# An antibody Fv against a DNA starvation/stationary phase protection protein

A lone tryptophan lies among the lysines, glutamates and leucines of a largely helical site on the target, the DNA starvation/stationary phase protection protein from Bacillota. The binder is an antibody Fv made of heavy and light variable domains.

Target sequence: MKKLNTYLANLAFGNVKLHNLHWNLEGSQFKQVHEYLEVLYDEGFAYLDEVAELLKMQGITPLSSMKEYVAETTLSDLEQRSFTDREAIELALEYVKEMNEFALDVRKAADEEGNFYVANMMEDHSTAYLKHKWFLSSMLKNLK

Starting Fv: VH: QITLKESGPTLVKPTQTLTLTCTVSGFSEGSFRDHWIRQPPGKALEWLGVIRGNGYPIYNAAFMSRLTITKDNSKNQVVLTMNNMDPVDTATYYCARIDLVYPENAYWGQGTLVTVSS VL: DIQMTQSPSSLSASVGDRVTITCKASQDIFYELAWYQQKPGKAPKLLIYDANERVTGVPDRFSGSGYGTDFTFTISSLQPEDIATYFCQQILQYPWTFGQGTKLEIK

In silico complex, binder last:
């Protein structure tokens, strides 16, 4: 359950990183990349609520403040700057791969504890991350 | 070019602690991961763990109770510490740096054979 | 942990032969599979990632295919320098797990 709270922090922290990319995109494929980043952070925000509510239903207090998210996240911060299409896609792919890694780590711990509610949620999140990995990787291949 | 070199003792007695250092030469940008992987003689590779750029490690549960991976960014070094060595831990130990975004960019050290015997 | 089962464990073939090695995962790993070549005394060399993506510089006689749990590695025309042990690795999740290897020899 501590890992699930860390995953919650990663969702919150990652949401800010995705908005940084979304707001500061400067590339020739602006519309396509801008809109895909929106898909990612909207999905991430929905996951944030799902995870926090699942923690509450299982009697665990979810991390609920920016100070807690910054202290607990395993993600690296993203400095504000302008981003090319390539840079934004690379950073989004990094985010998706890191989130998938951590979701699967949480799933494994949940399976070992017989917590199939958490395990099933992480499996669903991982499936979505793998699809995003496929899309983002394909976007990188076709960018030239 | 990025190169990796494992260094440390090649002979360890049972129950002793092994410390191996992976020294990374060359420049690495982006989201890389540093892994420790071992290969017992004549057997399959075994993944031990990974450490992220921010110093967060993930361990193989089979070794987790006696394994520590740390990173010294000032020296470009990744350190493996493994307690309670046993003869079954005799293996060639590799460090590897793998780019998270471009996984084809994978750099392995030459490996170091560690023998555990009395 | 995801188990990787590789077959055959050893293989003898003639120069020019088509060589096929299979790898099965104990659960769905989608396309998250790599193939390695390892020569005696050397570190493994990555040949193929994401099931079918050849690393730059790897000869086109090497190929991979598969999705889900069943994967195939093929050498279309065996060359003398291809003598090595070949193994698969799932890259979906930690712990990373490896096939036991296929030792390839020339007849």
């Amino acid at each position: 359950m501590k890992k699930l709270n860390t995953y919650l922090a990663n969702l919150a922290f990652g949401n800010v990183k995705l908005h940084n990319l979304h707001w500061n995109l400067e590339g020739s494929q602006f519309k396509q990349v801008h809109e895909y980043l929106e898909v990612l952070y909207d999905e991430g925000f929905a996951y944030l609520d799902e995870v926090a509510e699942l923690l509450k239903m299982q009697g665990i207090t979810p991390l609920s403040s920016m100070k807690e998210y910054v202290a607990e996240t395993t993600l690296s911060d993203l400095e504000q700057r302008s981003f090319t299409d390539r840079e934004a896609i690379e950073l989004a792919l990094e985010y998706v791969k890191e989130m998938n890694e951590f979701a699967l780590d949480v799933r494994k711990a949940a399976d070992e504890e017989g917590n199939f509610y958490v395990a099933n949620m992480m499996e669903d999140h991982s499936t979505a991350y793998l699809k995003h990995k496929w899309f983002l990787s394909s976007m990188l291949k076709n960018l030239k | 070019q990025i190169t990796l070199k494992e260094s440390g003792p090649t002979l360890v007695k049972p129950t002793q602690t092994l410390t191996l250092t992976c020294t990374v030469s060359g420049f690495s940008e982006g989201s890389f991961r540093d892994h420790w992987i071992r290969q017992p003689p004549g057997k399959a590779l075994e993944w031990l763990g990974v450490i992220r750029g921010n110093g967060y490690p993930i361990y193989n549960a089979a070794f987790m109770s006696r394994l520590t991976i740390t990173k010294d960014n000032s020296k470009n070094q990744v350190v493996l510490t493994m307690n309670n060595m046993d003869p079954v831990d005799t293996a060639t130990y590799y460090c590897a740096r793998i780019d998270l975004v471009y996984p084809e960019n994978a750099y392995w050290g030459q490996g170091t054979l560690v023998t555990v015997s009395s | 942990d995801i188990q990787m089962t590789q077959s055959p464990s050893s293989l003898s073939a003639s120069v020019g032969d088509r060589v096929t090695i299979t790898c099965k995962a104990s659960q769905d790993i989608f396309y998250e599979l790599a193939w390695y070549q390892q020569k005696p005394g050397k570190a493994p060399k990555l040949l193929i990632y994401d099931a079918n993506e050849r690393v730059t510089g790897v000869p086109d006689r090497f190929s991979g295919s598969g999705y889900g749990t069943d994967f195939t590695f093929t050498i279309s025309s065996l060359q003398p320098e291809d003598i090595a042990t070949y193994f698969c690795q799932q890259i979906l999740q930690y712990p990373w797990t490896f096939g036991q290897g296929t030792k390839l020899e020339i007849k």

All structures and binding outcomes here are computational estimates, and none has been measured. Residues are numbered sequentially along each chain, not by an antibody convention. Each mutant is built on and compared with the template, meaning the best design so far.

## 1. Heavy R33A

With heavy R33A, predicted binding to the target stays level. The arginine, in CDR-H1, forms salt bridges with target E98 and E101, whereas alanine makes no lasting contact. Heavy L100 and V101 also lose their packing against target K97 and E94, respectively. The salt bridges apparently bring little net benefit, perhaps because pairing charges requires stripping water from them. The template is unchanged.

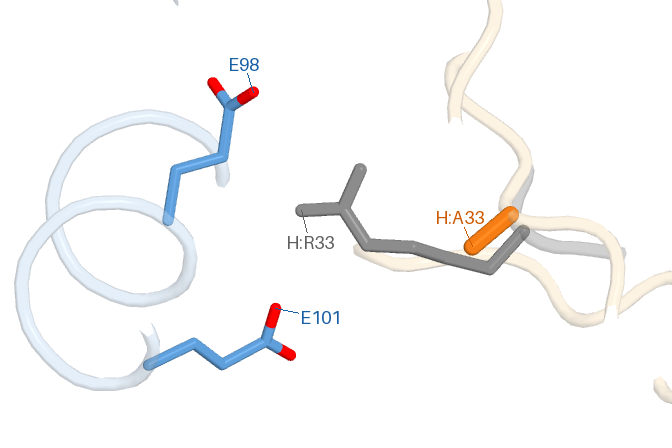
Heavy R33A beside target E98 and E101, with the old side chain in gray, the new one in orange and target residues in blue. Only one of the repeated predictions is pictured each time, with dashes for its possible hydrogen bonds; the text follows the consensus of the predictions, so the two can differ.

## 2. Heavy Y102A

The heavy Y102A mutant is expected to bind less avidly than the template. This CDR-H3 tyrosine hydrogen-bonds to target R86 and E90 and rests against E90. Alanine has neither the ring nor the hydroxyl and keeps none of these contacts, which probably accounts for the decline. The tyrosine stays.

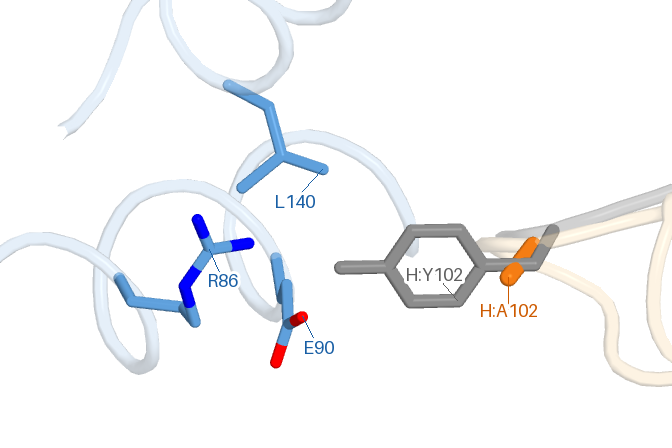
Heavy Y102A with target R86, E90 and L140.

## 3. Heavy R33E

With heavy R33E in place, the modelled Fv plausibly binds about as well as before. The salt bridges to target E98 and E101 give way to a negative charge close to E101, and heavy V101 no longer packs against target E94. Tolerance of a reversed charge strengthens the inference that the positive charge here contributes little. The mutation is not kept.

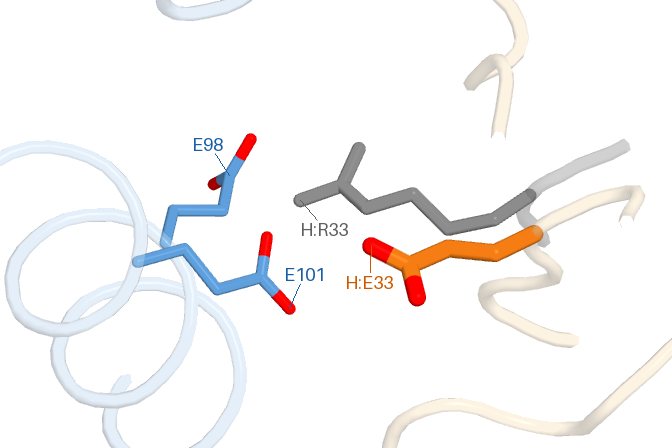
Heavy R33E with target E98 and E101.

## 4. Heavy Y102K

If heavy Y102K is made, the template is predicted to remain the better binder. Lysine forms a salt bridge with target E90, and heavy V101 gains packing against target L93, but the tyrosine's hydrogen bonds and packing disappear. Together with the alanine result, this suggests that the position suits a polar aromatic side chain, for which a complementary charge is no substitute. The template stands.

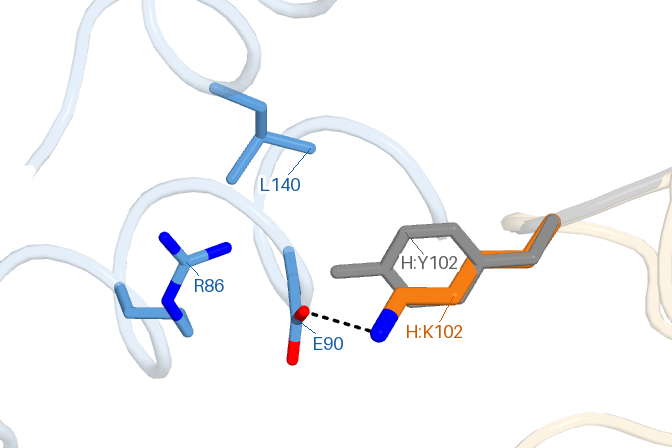
Heavy Y102K with target R86, E90 and L140.

## 5. Heavy P103E

The computed interaction of the heavy P103E mutant gains strength over the template. Proline, in CDR-H3, only grazes target K97, while glutamate forms salt bridges with target K97 and K133. Elsewhere, light Y31 gains a hydrogen bond to the backbone of target L130, and heavy Y56 loses its packing against target F102. A carboxylate shared between the lysines is the likeliest source of the gain. This mutant becomes the template.

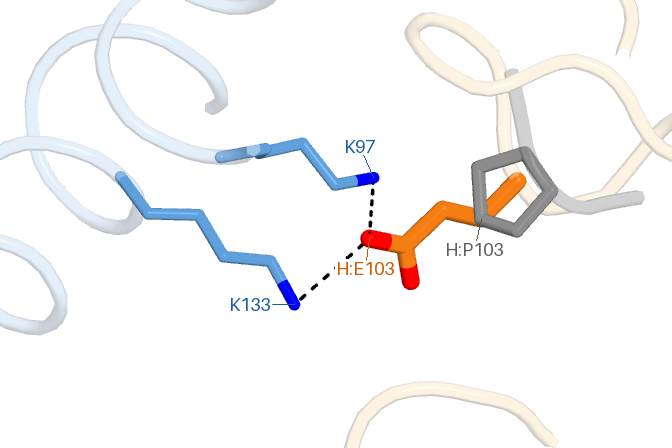
Heavy P103E with target K97 and K133.

## 6. Light Y94F

Predicted binding improves with light Y94F. In the starting Fv this CDR-L3 tyrosine hydrogen-bonds to target E101, but in the current template it only packs there. Phenylalanine preserves that packing, and a backbone hydrogen bond appears from heavy V101 to target K97. Removing a hydroxyl that lacks a steady target partner may lower the cost of burying the ring. The mutation is carried forward.

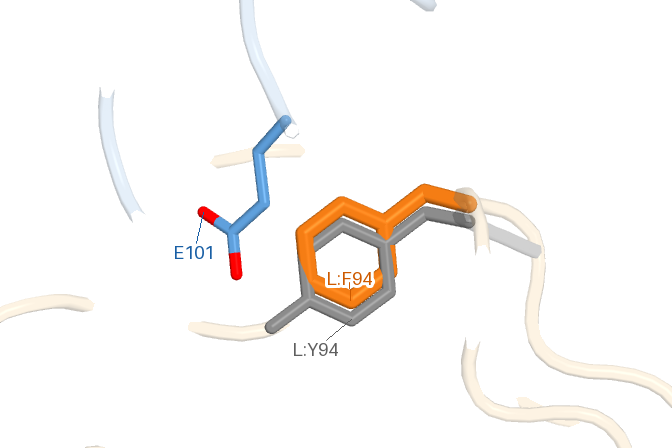
Light Y94F with target E101.

## 7. Light E53D

Given light E53D, computed binding stays level. Glutamate and aspartate at this CDR-L2 position each form a salt bridge with target K141. The flexible lysine can presumably accommodate an acid shorter by one methylene group. The template keeps glutamate.

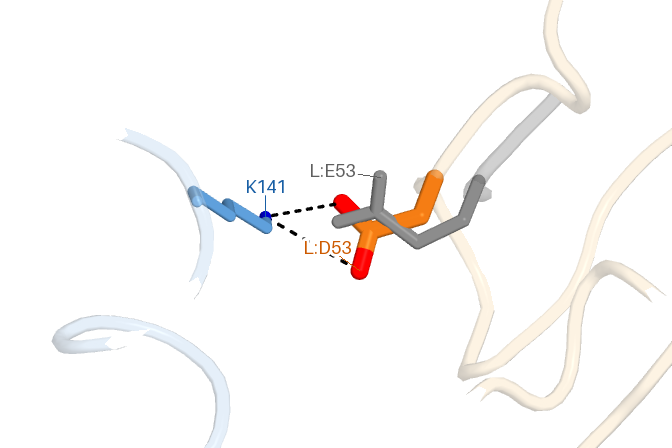
Light E53D with target K141.

## 8. Light D50E

The light D50E mutant is expected to bind about as well as the template. The aspartate, also in CDR-L2, pairs with target K133, and the longer glutamate maintains that salt bridge. The extra reach seems to add nothing, and aspartate is retained.

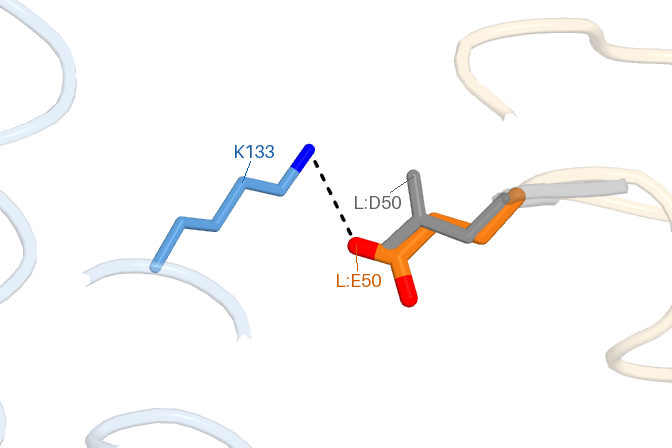
Light D50E with target K133.

## 9. Heavy I58Y

With heavy I58Y in place, the Fv is predicted to bind better. Isoleucine at this CDR-H2 position has no persistent contact with the target, whereas tyrosine lies against target D105. The longer aromatic side chain probably spans a gap and widens the interface without displacing other contacts. The mutation joins heavy P103E and light Y94F in the template.

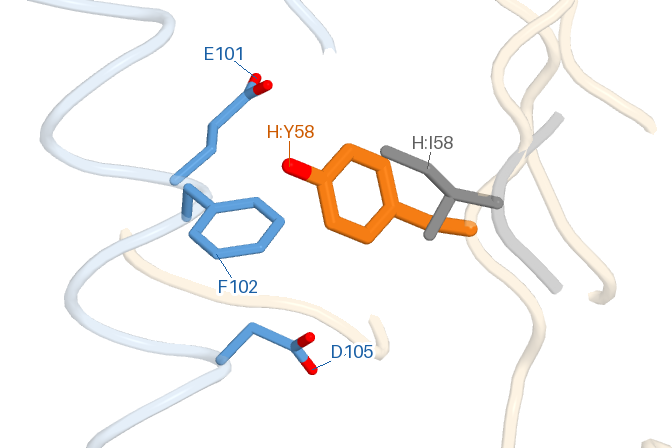
Heavy I58Y with target E101, F102 and D105.

## 10. Light Y31P

If light Y31P is introduced, the mutant is expected to match the template. The CDR-L1 tyrosine packs against target K133 and W134, the site's tryptophan, and hydrogen-bonds to the backbone of target L130. Proline gives up all of this, and light E32 also loses its packing against target L130. The contacts do not explain why so much loss is tolerated. Tyrosine remains in the template.

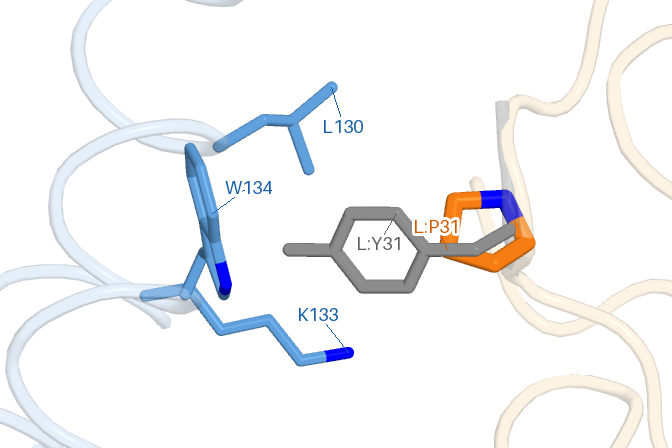
Light Y31P with target L130, K133 and W134.

## 11. Heavy R33K

The modelled interaction of the heavy R33K mutant loses strength against the template. Arginine now pairs only with target E101, while lysine reaches E98 as well. Heavy Y58 gains a hydrogen bond to target D105, and heavy E103 gains packing against target K97. However, heavy S31 and L100 lose their packing against target E94 and K97, respectively, and heavy N54 loses its hydrogen bond to the backbone of target T74.

Since alanine and glutamate are tolerated here, albeit on an earlier template, the penalty may come from these surrounding shifts rather than from charge. Arginine stays.

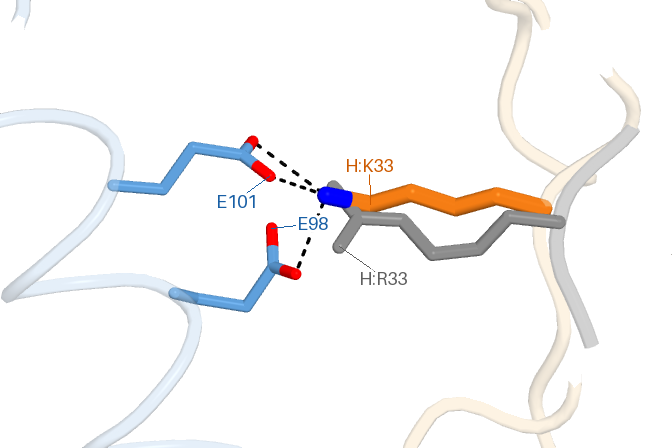
Heavy R33K with target E98 and E101.

## 12. Heavy V101H

Predicted binding worsens sharply with heavy V101H. The CDR-H3 valine packs against target E90 and E94, and its backbone hydrogen-bonds to target K97. Histidine keeps the packing but trades that bond for one to the backbone of target E90. Heavy S31 also stops packing against target E94, and light Y31 loses its hydrogen bond to target L130 and its packing against K133. The bulkier ring may shift the loop and disturb the seating of both chains. Valine is retained.

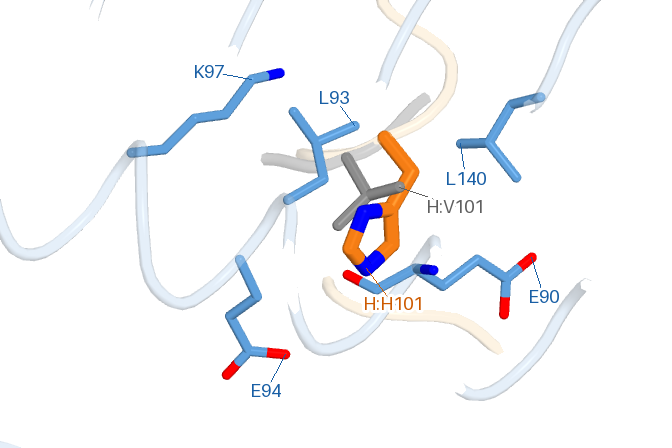
Heavy V101H with target E90, L93, E94, K97 and L140.

## 13. Heavy N54Q

Given heavy N54Q, computed binding drops. The CDR-H2 asparagine hydrogen-bonds to a target loop, at the backbone of T74 and at S76. Glutamine carries the same amide but finds no stable partner. Hydrogen bonds depend on distance and angle, so the added methylene probably puts the amide out of register. The template keeps asparagine.

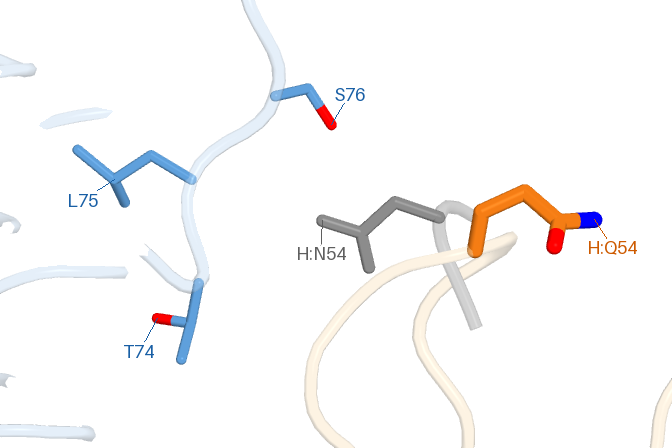
Heavy N54Q with target T74, L75 and S76.

## 14. Light P95W

The light P95W mutant is predicted to bind less avidly than the template. Proline, in CDR-L3, just brushes target K108, while tryptophan packs against target L104 and K108. Meanwhile, hydrogen bonds are lost between heavy R52 and the target T74 backbone, heavy N54 and target S76, and the heavy V101 backbone and target K97. The large indole may win its local contact by shifting the heavy chain's fit. The mutation is not adopted.

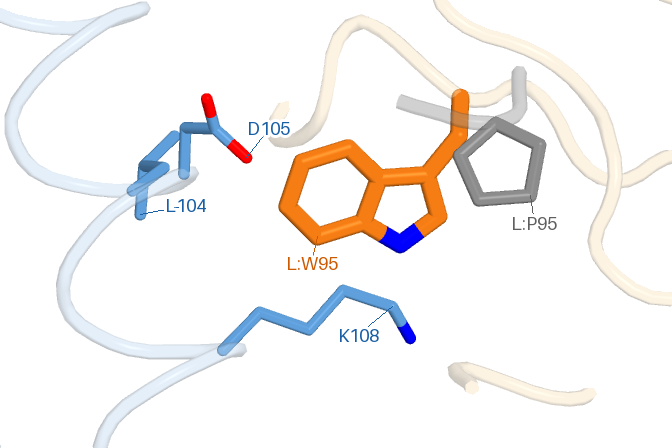
Light P95W with target L104, D105 and K108.

## 15. Light E53D

With light E53D placed in the template that now includes heavy I58Y, the modelled Fv plausibly binds just as well. Either acid forms the salt bridge with target K141, as in mutant 7, again suggesting that side-chain length matters little here. The template is unchanged.

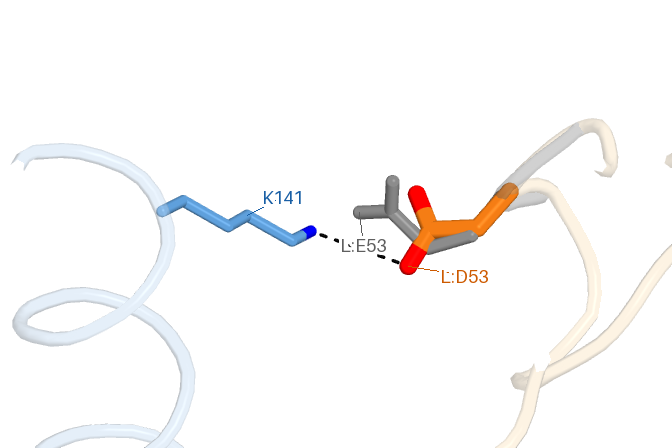
Light E53D beside target K141.

## The best design and what the target favors

The best design carries heavy P103E + light Y94F + heavy I58Y and is predicted to bind far better than the starting Fv, with a confidently modelled interface.

Final Fv: VH: QITLKESGPTLVKPTQTLTLTCTVSGFSEGSFRDHWIRQPPGKALEWLGVIRGNGYPYYNAAFMSRLTITKDNSKNQVVLTMNNMDPVDTATYYCARIDLVYEENAYWGQGTLVTVSS VL: DIQMTQSPSSLSASVGDRVTITCKASQDIFYELAWYQQKPGKAPKLLIYDANERVTGVPDRFSGSGYGTDFTFTISSLQPEDIATYFCQQILQFPWTFGQGTKLEIK

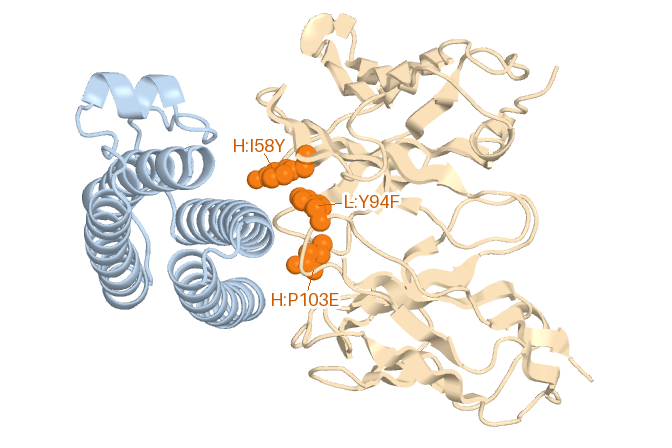
The whole final complex, with the target in pale blue, the binder in pale orange and the side chains that differ from the start as orange spheres.

The predictions favor a closely fitted CDR-H3 against the target's helices. This means a compact valine at heavy 101 against target E90 and E94, a tyrosine at heavy 102 bonding to target R86 and E90, and a glutamate at heavy 103 pairing with target K97 and K133. Around this loop, they favor the short amide of heavy N54 at target T74 and S76, a tyrosine at heavy 58 against target D105, and a phenylalanine at light 94 against target E101.

Other positions appear more permissive. Either acid serves at light 50 and light 53, light 31 tolerates proline despite losing contact with target W134, and heavy 33 accepts alanine or glutamate in the starting Fv.

The predictions disfavor histidine at heavy 101, tryptophan at light 95, a longer amide at heavy 54, alanine or lysine at heavy 102, and lysine at heavy 33. On this surface, added bulk or a new salt bridge is expected to help chiefly when the existing hydrogen bonds to the target's loop and around CDR-H3 survive.